# Side-chain substitutions in a minibinder for a SnoaL-like protein

The target was a SnoaL-like domain-containing protein.

Target sequence: MSIEENIQIVKDFFAAIGSGDKQGVLALVAEDIEWIIPGEDWPLAGTHRGHAGLAKVLQKASDEVEMTYPEPPEFVAQGDRVLVVGVANGKIKATNRTFKDDWVFAITVRNGKLTNIREYIDTQALARASGRDASPYP

Starting binder sequence: SWSDKVYRPSEPMLRFMASVREDVEAELAKDPSLSEREKRELLRELDRFLLHFAFVAAAIKAAEEEN

Structure prediction before any mutation:
Amino acid sequence: MSIEENIQIVKDFFAAIGSGDKQGVLALVAEDIEWIIPGEDWPLAGTHRGHAGLAKVLQKASDEVEMTYPEPPEFVAQGDRVLVVGVANGKIKATNRTFKDDWVFAITVRNGKLTNIREYIDTQALARASGRDASPYP
Amino acid sequence: SWSDKVYRPSEPMLRFMASVREDVEAELAKDPSLSEREKRELLRELDRFLLHFAFVAAAIKAAEEEN
């Protein structure tokens, strides 16, 4: 079944990422995959260059946020699209503020490979929790 | 309702994300149309995306293990 197969491909993709299986990830993504990210500033402390330095920066940033999920993520598919839909509850340790984020990853799967990933998140809720003022201008 | 479990990305997952981040940074360094400020802003957005993505991967793994 193409939609059930597409859901499984997306699940396999996240499983490969979760295990750090780079070859497994590369086998599941198109060479020209597009990643579409809504643009907002993050507080990302410090700059350490190199592979070990980048891993430390990402680990530090991940330690600054506590995330819980009230429900398992939901998978919804039609045609060549898979939506991964969820709600996260987070806390920013630096401000001790909490937020609720409704999020979606909209993923296109063609010929057994991911070709597009689009992220939808509530960037205003995250900005308020981090203590960053929203810009009055776009 | 809330879950009491705090989800965190694994170290292997974070190292993979750092590898992706480094590859993107190298590609941005080749783009002469981008200023250094624009490159920093794009990398900051990428870092937020990678972290969110990593947390979601941890949640998906946990949901599969509960069933």
């Amino acid at each position: 079944m193409s939609i059930e197969e597409n859901i499984q491909i997306v699940k396999d993709f996240f499983a490969a990422i979760g295990s750090g299986d780079k070859q497994g990830v590369l086998a599941l993504v198109a060479e020209d995959i597009e990643w579409i990210i809504p643009g907002e500033d993050w507080p990302l402390a410090g700059t350490h260059r190199g592979h070990a330095g980048l891993a430390k920066v990402l680990q530090k940033a991940s330690d600054e946020v506590e995330m819980t999920y009230p429900e398992p993520p939901e998978f919804v598919a039609q045609g060549d699209r898979v939506l991964v839909v969820g709600v996260a509850n987070g806390k920013i340790k630096a401000t001790n503020r909490t937020f609720k984020d409704d999020w979606v990853f909209a993923i296109t799967v063609r010929n057994g490979k991911l070709t597009n990933i689009r992220e939808y998140i509530d960037t205003q809720a995250l900005a308020r929790a981090s203590g960053r003022d929203a810009s009055p201008y776009p | 309702s809330w879950s009491d479990k705090v989800y965190r990305p694994s170290e292997p997952m974070l190292r993979f994300m750092a590898s992706v981040r480094e590859d993107v940074e190298a590609e941005l360094a080749k783009d002469p149309s981008l200023s250094e400020r624009e490159k920093r802003e794009l990398l900051r957005e990428l870092d937020r995306f990678l972290l969110h993505f990593a947390f979601v991967a941890a949640a998906i793994k946990a949901a599969e293990e509960e069933n």

All structures and outcomes here were computed, by predicting each complex and scoring its interface, and none was confirmed by experiment.

## The two helices and the N-terminal loop

The first design put glutamine in place of Glu45 and methionine in place of Phe53, both in the binder's second helix, and predicted affinity was higher. Glu45 had rested against the target's Gly39, whereas glutamine only grazed nearby Ile37, Pro38 and Glu40. Phe53 had sat among the target's Phe13, Phe14, Ile17, Phe105 and Ile117; methionine kept Phe13 and Phe105 and reached Trp35. A flexible side chain may have fitted this aromatic cluster more easily, or shedding a charge near the target's Glu40 may have helped. Neither substitution was tested alone, and both were carried forward in the template.

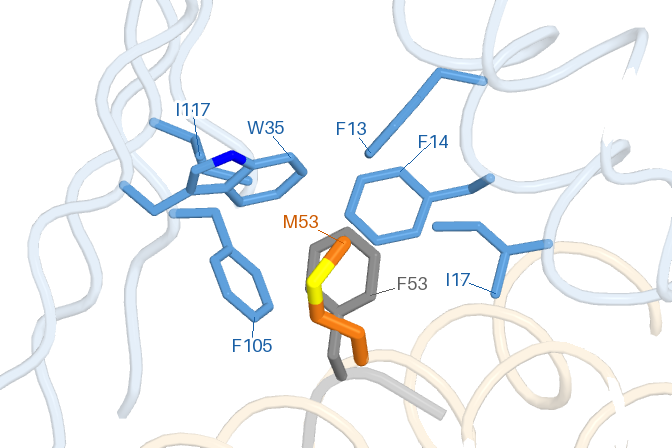
Methionine (orange) in place of Phe53 (gray), with target residues including Phe13, Trp35 and Phe105 in blue. Dashes in these pictures mark polar contacts in a single prediction; some don't hold up in repeat predictions, and the text doesn't count them.

Methionine in place of Trp2, in the binder's N-terminal loop, left the score about level. Tryptophan had lain along the target's loop from Tyr69 to Pro73, hydrogen bonding to the backbone of Tyr69 and Glu71. Methionine touched only Tyr69 and Pro72, but the binder's Ser3 gained a backbone hydrogen bond with Tyr69, which perhaps compensated. The template kept tryptophan.

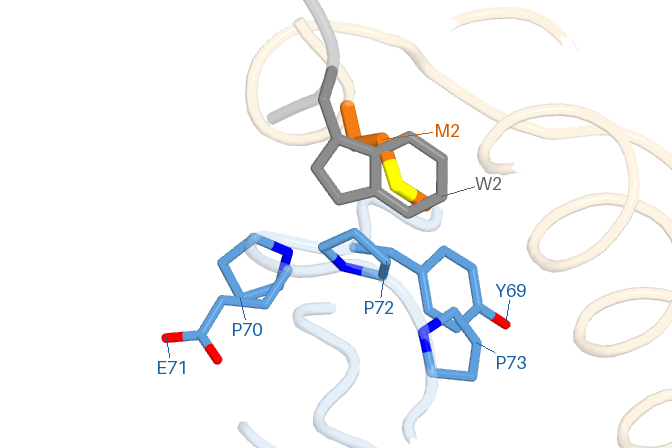
Methionine in place of Trp2, beside target residues Tyr69 through Pro73.

With proline in place of Arg21 in the first helix and leucine in place of Phe49 in the second, the modelled interface deteriorated severely. The binder could no longer be placed reliably, so there were no new contacts to read. Arg21 had leaned on the target's Leu54, and Phe49 on its Trp35, Ile37, Phe105 and Glu119. Proline tends to disrupt helices and leucine offers less surface than phenylalanine, so either could have been responsible.

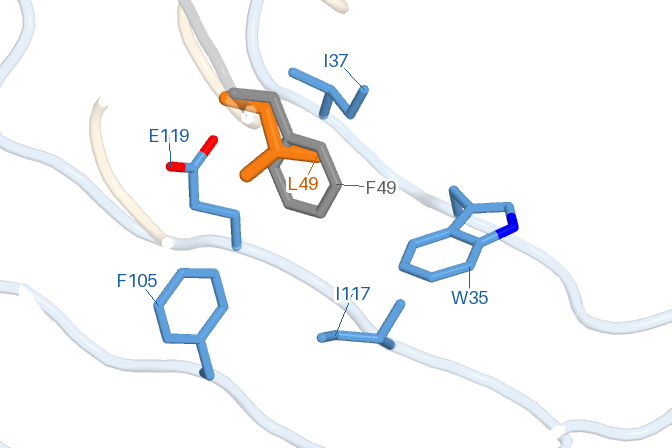
Leucine in place of Phe49, overlaid on the template's pose near the target's Trp35, Ile37 and Phe105.

Glutamine in place of Arg48, in the second helix, was computed to be strongly unfavorable. Arginine had formed a salt bridge with the target's Glu119 and lain against Ile121, while the shorter, neutral glutamine found no consistent partner. The binder's Trp2 also lost its hydrogen bonds to the target backbone. Since this substitution came alone, it suggested that arginine's charge, reach or both mattered here.

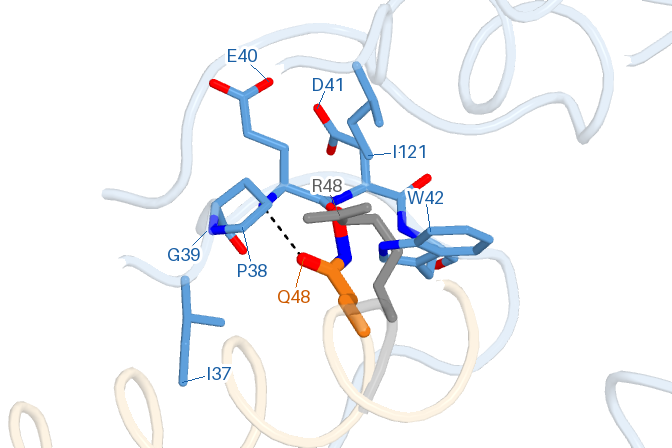
Glutamine in place of Arg48, with the target's Ile37 through Trp42 and Ile121.

Predicted affinity was lower with aspartate in place of Glu22, in the first helix. Glutamate had contacted the target's His51, and aspartate met Leu54 instead. The charge was the same, so the loss may have come from shorter reach or from aspartate's poorer fit to a helical backbone. Glu22 stayed.

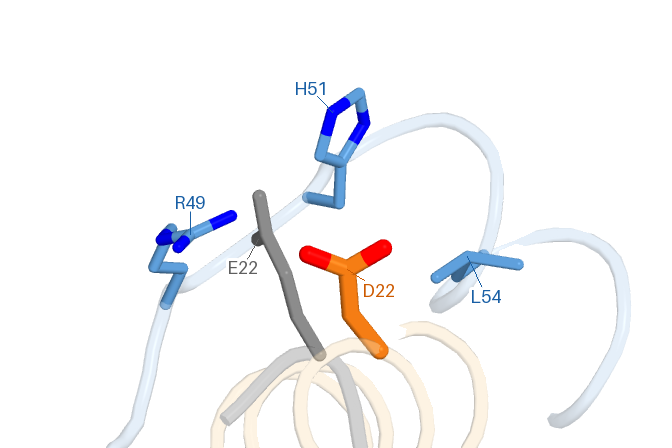
Aspartate in place of Glu22, near the target's Arg49, His51 and Leu54.

Back in the N-terminal loop, valine in place of Tyr7 made no appreciable difference to the score. The backbone hydrogen bond to the target's Met67 survived, as did the contact with Tyr69, and the binder's Val6 took over the contact with the target's Thr68. The aromatic ring appeared dispensable, but valine was not adopted.

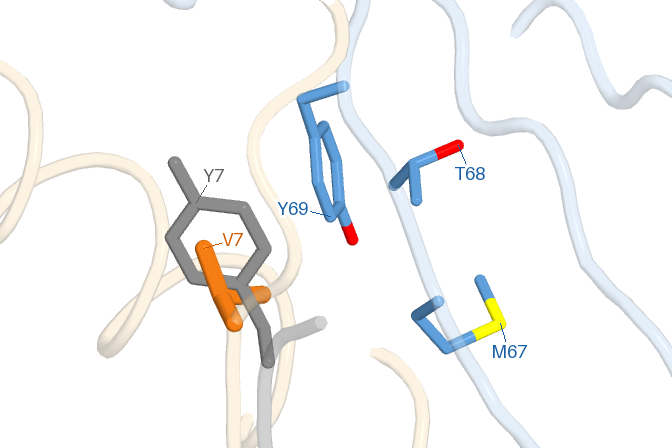
Valine in place of Tyr7, alongside the target's Met67, Thr68 and Tyr69.

## The first helix near the target's His48 to Leu58

A design with asparagine in place of Arg15 and glutamate in place of Arg21 scored about the same as the template. Binder position 15 only brushed the target's Ala55 with either side chain. At position 21, arginine's contact with the target's Leu54 gave way to glancing contacts with Leu54 and Leu58. Tolerance of even a charge reversal suggested that neither arginine was essential, though both remained in the template.

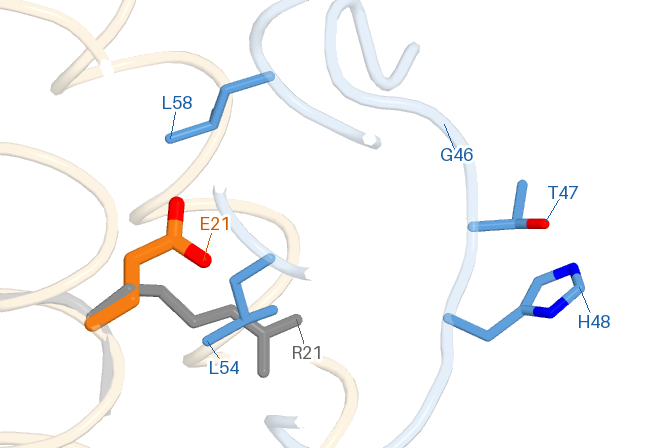
Glutamate in place of Arg21, with target residues including His48, Leu54 and Leu58.

Tyrosine in place of Ser19 was inferior by the score. Serine had only skimmed the target's Lys22 and His51, whereas tyrosine lay against His48, Arg49 and Gly50 and made a backbone hydrogen bond with Arg49. Elsewhere, the binder's Ala57 lost touch with the target's Ile17. Making room for the ring may have shifted the binder, so that added local contact brought no net benefit.

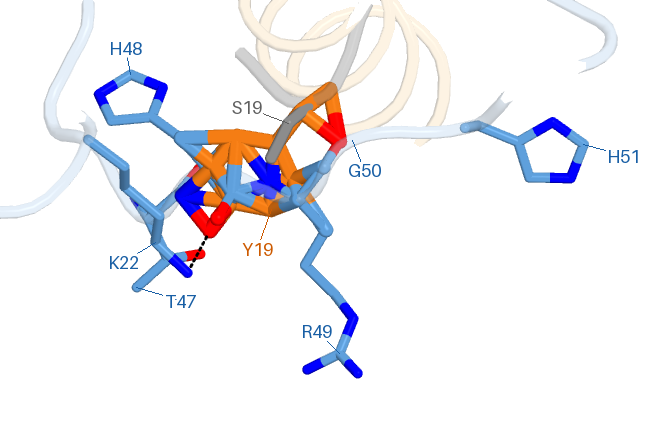
Tyrosine in place of Ser19, near the target's Lys22 and Thr47 through His51.

## The second helix and the loop beside the target's Met67

Threonine in place of Gln45, in the second helix, left predicted affinity essentially unchanged. Like glutamine, it made only marginal contact with the target's Ile37 and Pro38. This peripheral position seemed indifferent to which of these neutral polar residues it held, and the template kept glutamine.

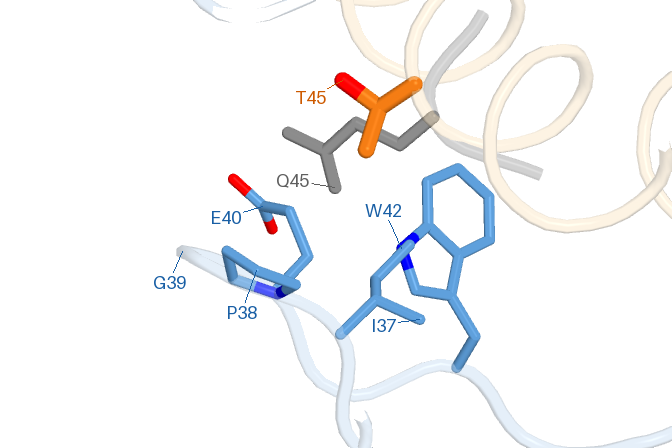
Threonine in place of Gln45, beside the target's Ile37 through Glu40 and Trp42.

Further along that helix, tyrosine in place of Leu51 gave a far lower predicted affinity. Leucine had sat just within reach of the target's Leu58, Ala61 and Ser62; with tyrosine, no trustworthy arrangement of the complex emerged. The space beside that target helix may have been too narrow for a rigid ring, a reminder that light contact need not mean spare room.

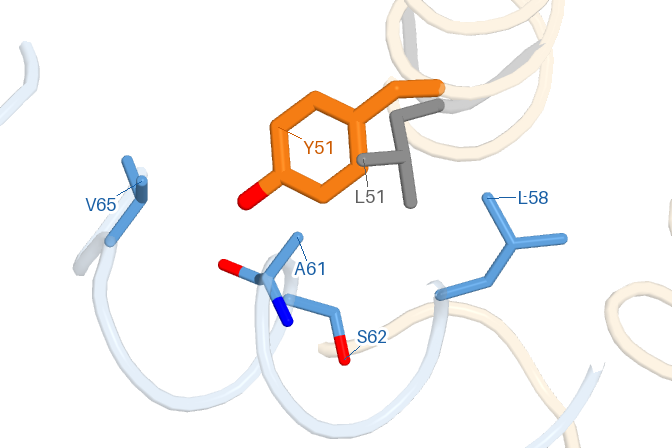
Tyrosine in place of Leu51, superimposed on the template's pose by the target's Leu58, Ala61, Ser62 and Val65.

With isoleucine in place of Tyr7, in the N-terminal loop, the modelled interface improved. Isoleucine kept the backbone hydrogen bond to the target's Met67 and the contact with Tyr69, and gave up Thr68. Beta-branched residues suit an extended backbone paired with a strand, but valine shared both that shape and these contacts without any gain. The contacts therefore did not explain the difference, although isoleucine's extra carbon may have covered Tyr69 better. This design became the template.

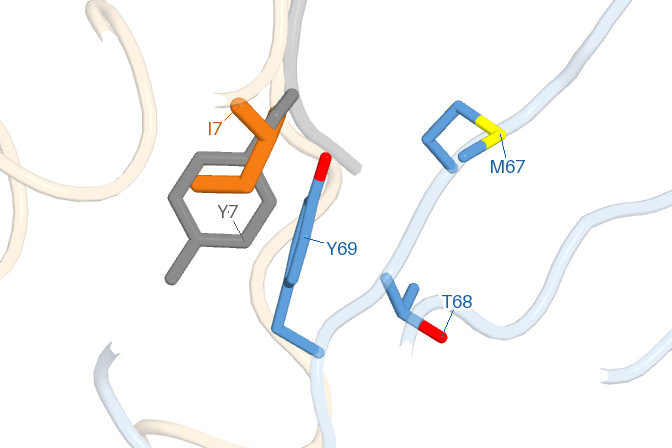
Isoleucine in place of Tyr7, alongside the target's Met67, Thr68 and Tyr69.

## The target's aromatic sheet surface and its borders

Tyrosine in place of Phe49 together with tryptophan in place of Ala59, both in the second helix, was far inferior by the score. Tyr49 kept phenylalanine's partners. Trp59 retained alanine's contacts with the target's Tyr69 and Pro73, added Pro72, Gly86 and Trp103, and hydrogen bonded to the backbone of Glu71. However, the binder's Arg48 lost both its salt bridge to the target's Glu119 and its contact with Ile121. Extra bulk at 59 or a buried hydroxyl at 49 might have displaced the helix, but the two effects could not be separated.

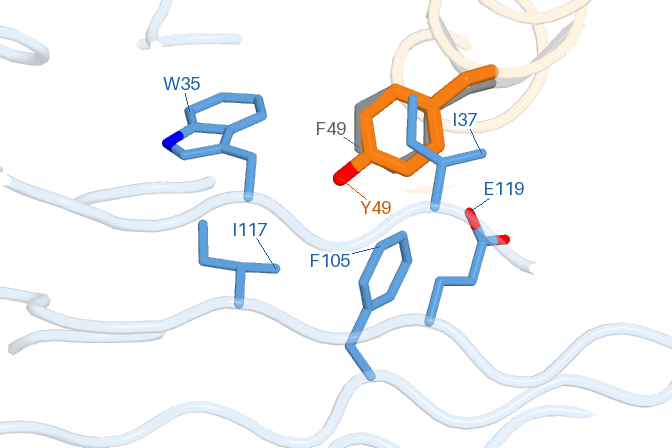
Tyrosine in place of Phe49, among the target's Trp35, Ile37, Phe105, Ile117 and Glu119.

In the first helix, tyrosine in place of Glu22 and asparagine in place of Asp23 were together computed to be highly unfavorable. In this template, Glu22 had touched the target's Leu54, and Asp23 had hydrogen bonded to its His48. The new design had no dependable placement, so contacts could not show whether added bulk or the loss of negative charge was to blame.

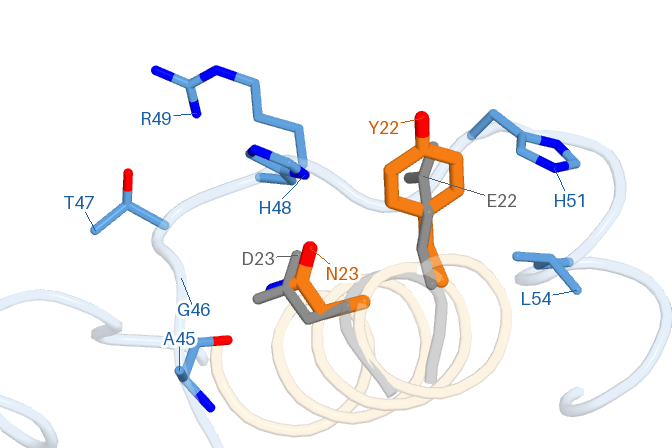
Tyrosine in place of Glu22 and asparagine in place of Asp23, overlaid on the template's pose near the target's His48, His51 and Leu54.

Valine in place of Phe49, with no accompanying substitution, lowered predicted affinity sharply. Valine still met the target's Trp35 and Ile37 but fell short of Phe105 and Glu119. The phenyl ring apparently spanned a stretch of sheet that a small side chain could not, and valine is also less comfortable in a helix. Phe49 stayed.

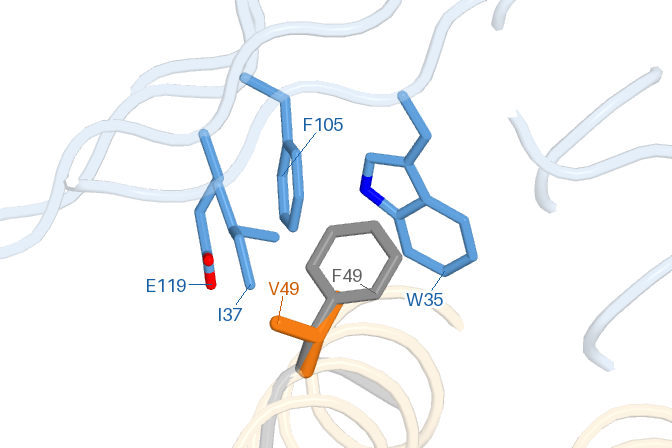
Valine in place of Phe49, with the target's Trp35, Ile37, Phe105 and Glu119.

The next design carried isoleucine in place of Glu22 in the first helix and arginine in place of Val56 in the second, and the modelled interface deteriorated greatly. Position 22 traded the target's Leu54 for His51. Val56 had nestled against the target's Phe14, Trp103 and Phe105; arginine lost Phe14 but formed salt bridges with Asp101 and Glu119. Meanwhile, the binder's Arg48 lost its own bridge to Glu119. Competition for that carboxylate and burial of a charge among aromatic rings were plausible costs, though Ile22 could also have contributed.

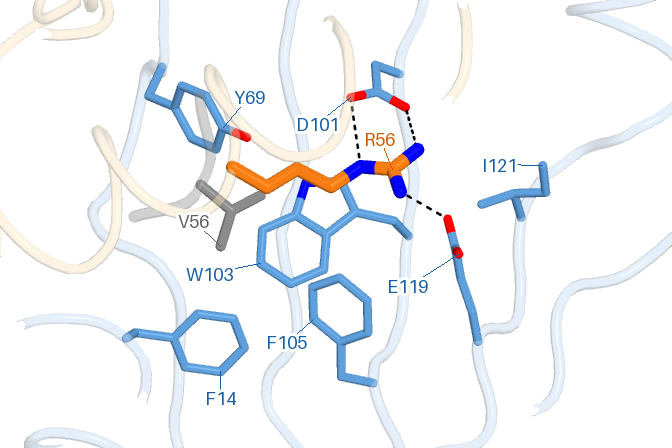
Arginine in place of Val56, with target residues including Phe14, Asp101, Trp103, Phe105 and Glu119.

Alanine in place of Met13, early in the first helix, was superior by the score and was carried forward. Alanine kept methionine's contacts with the target's Ile17 and Gly18, and the binder's Met17, one turn along, now reached that same isoleucine. The smaller, helix-favoring side chain may have let the helix settle closer to the target.

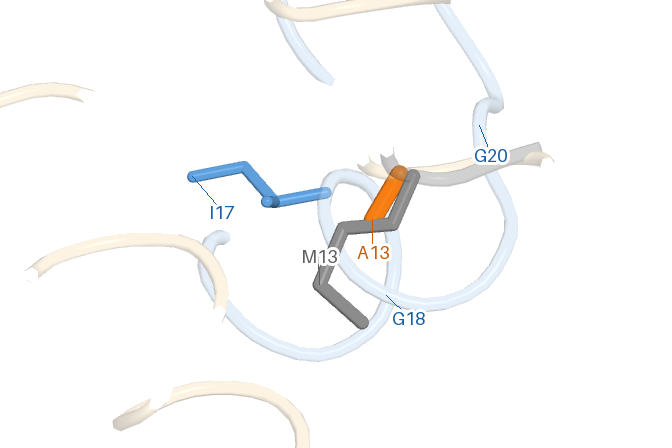
Alanine in place of Met13, beside the target's Ile17, Gly18 and Gly20.

## The interface as a whole

The best design combined isoleucine in place of Tyr7, alanine in place of Met13, glutamine in place of Glu45 and methionine in place of Phe53. Its predicted affinity was far higher than that of the starting binder, and its interface was modelled with confidence.

Final binder sequence: SWSDKVIRPSEPALRFMASVREDVEAELAKDPSLSEREKRELLRQLDRFLLHMAFVAAAIKAAEEEN

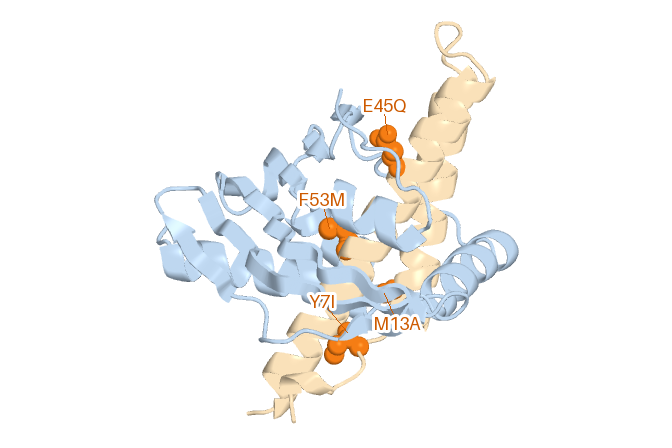
The whole final complex, with the target in pale blue, the binder in pale orange and the side chains that differ from the start as orange spheres.

The predictions favored a binder whose second helix laid a largely hydrophobic face on the target's aromatic surface. The clearest preferences were for phenylalanine at binder position 49, spanning the target's Trp35 and Phe105, and arginine at 48, paired with the target's Glu119. Around them, the best design had aliphatic Leu51 and Val56, small Ala59 and flexible Met53, although the last three were varied only alongside other substitutions. The binder's His52, hydrogen bonded to Glu119, and its hydrophobic Phe55 and Ile60 completed this face but were never varied.

Away from that helix, the predictions favored isoleucine at binder position 7, with its backbone paired to the target's Met67, small residues at 13 and 19, and glutamate over aspartate at 22. Positions 2, 15 and 45 were tolerant of the substitutions tried, as was 21 of glutamate. The predictions argued against tyrosine at 19 or 51, shrinking Phe49 and neutralizing Arg48. Less certainly, since these came in pairs, they disfavored proline at 21, a charge at 56 and bulk at 59. New contacts did not rescue any design in which the binder's Arg48 lost its salt bridge to the target's Glu119.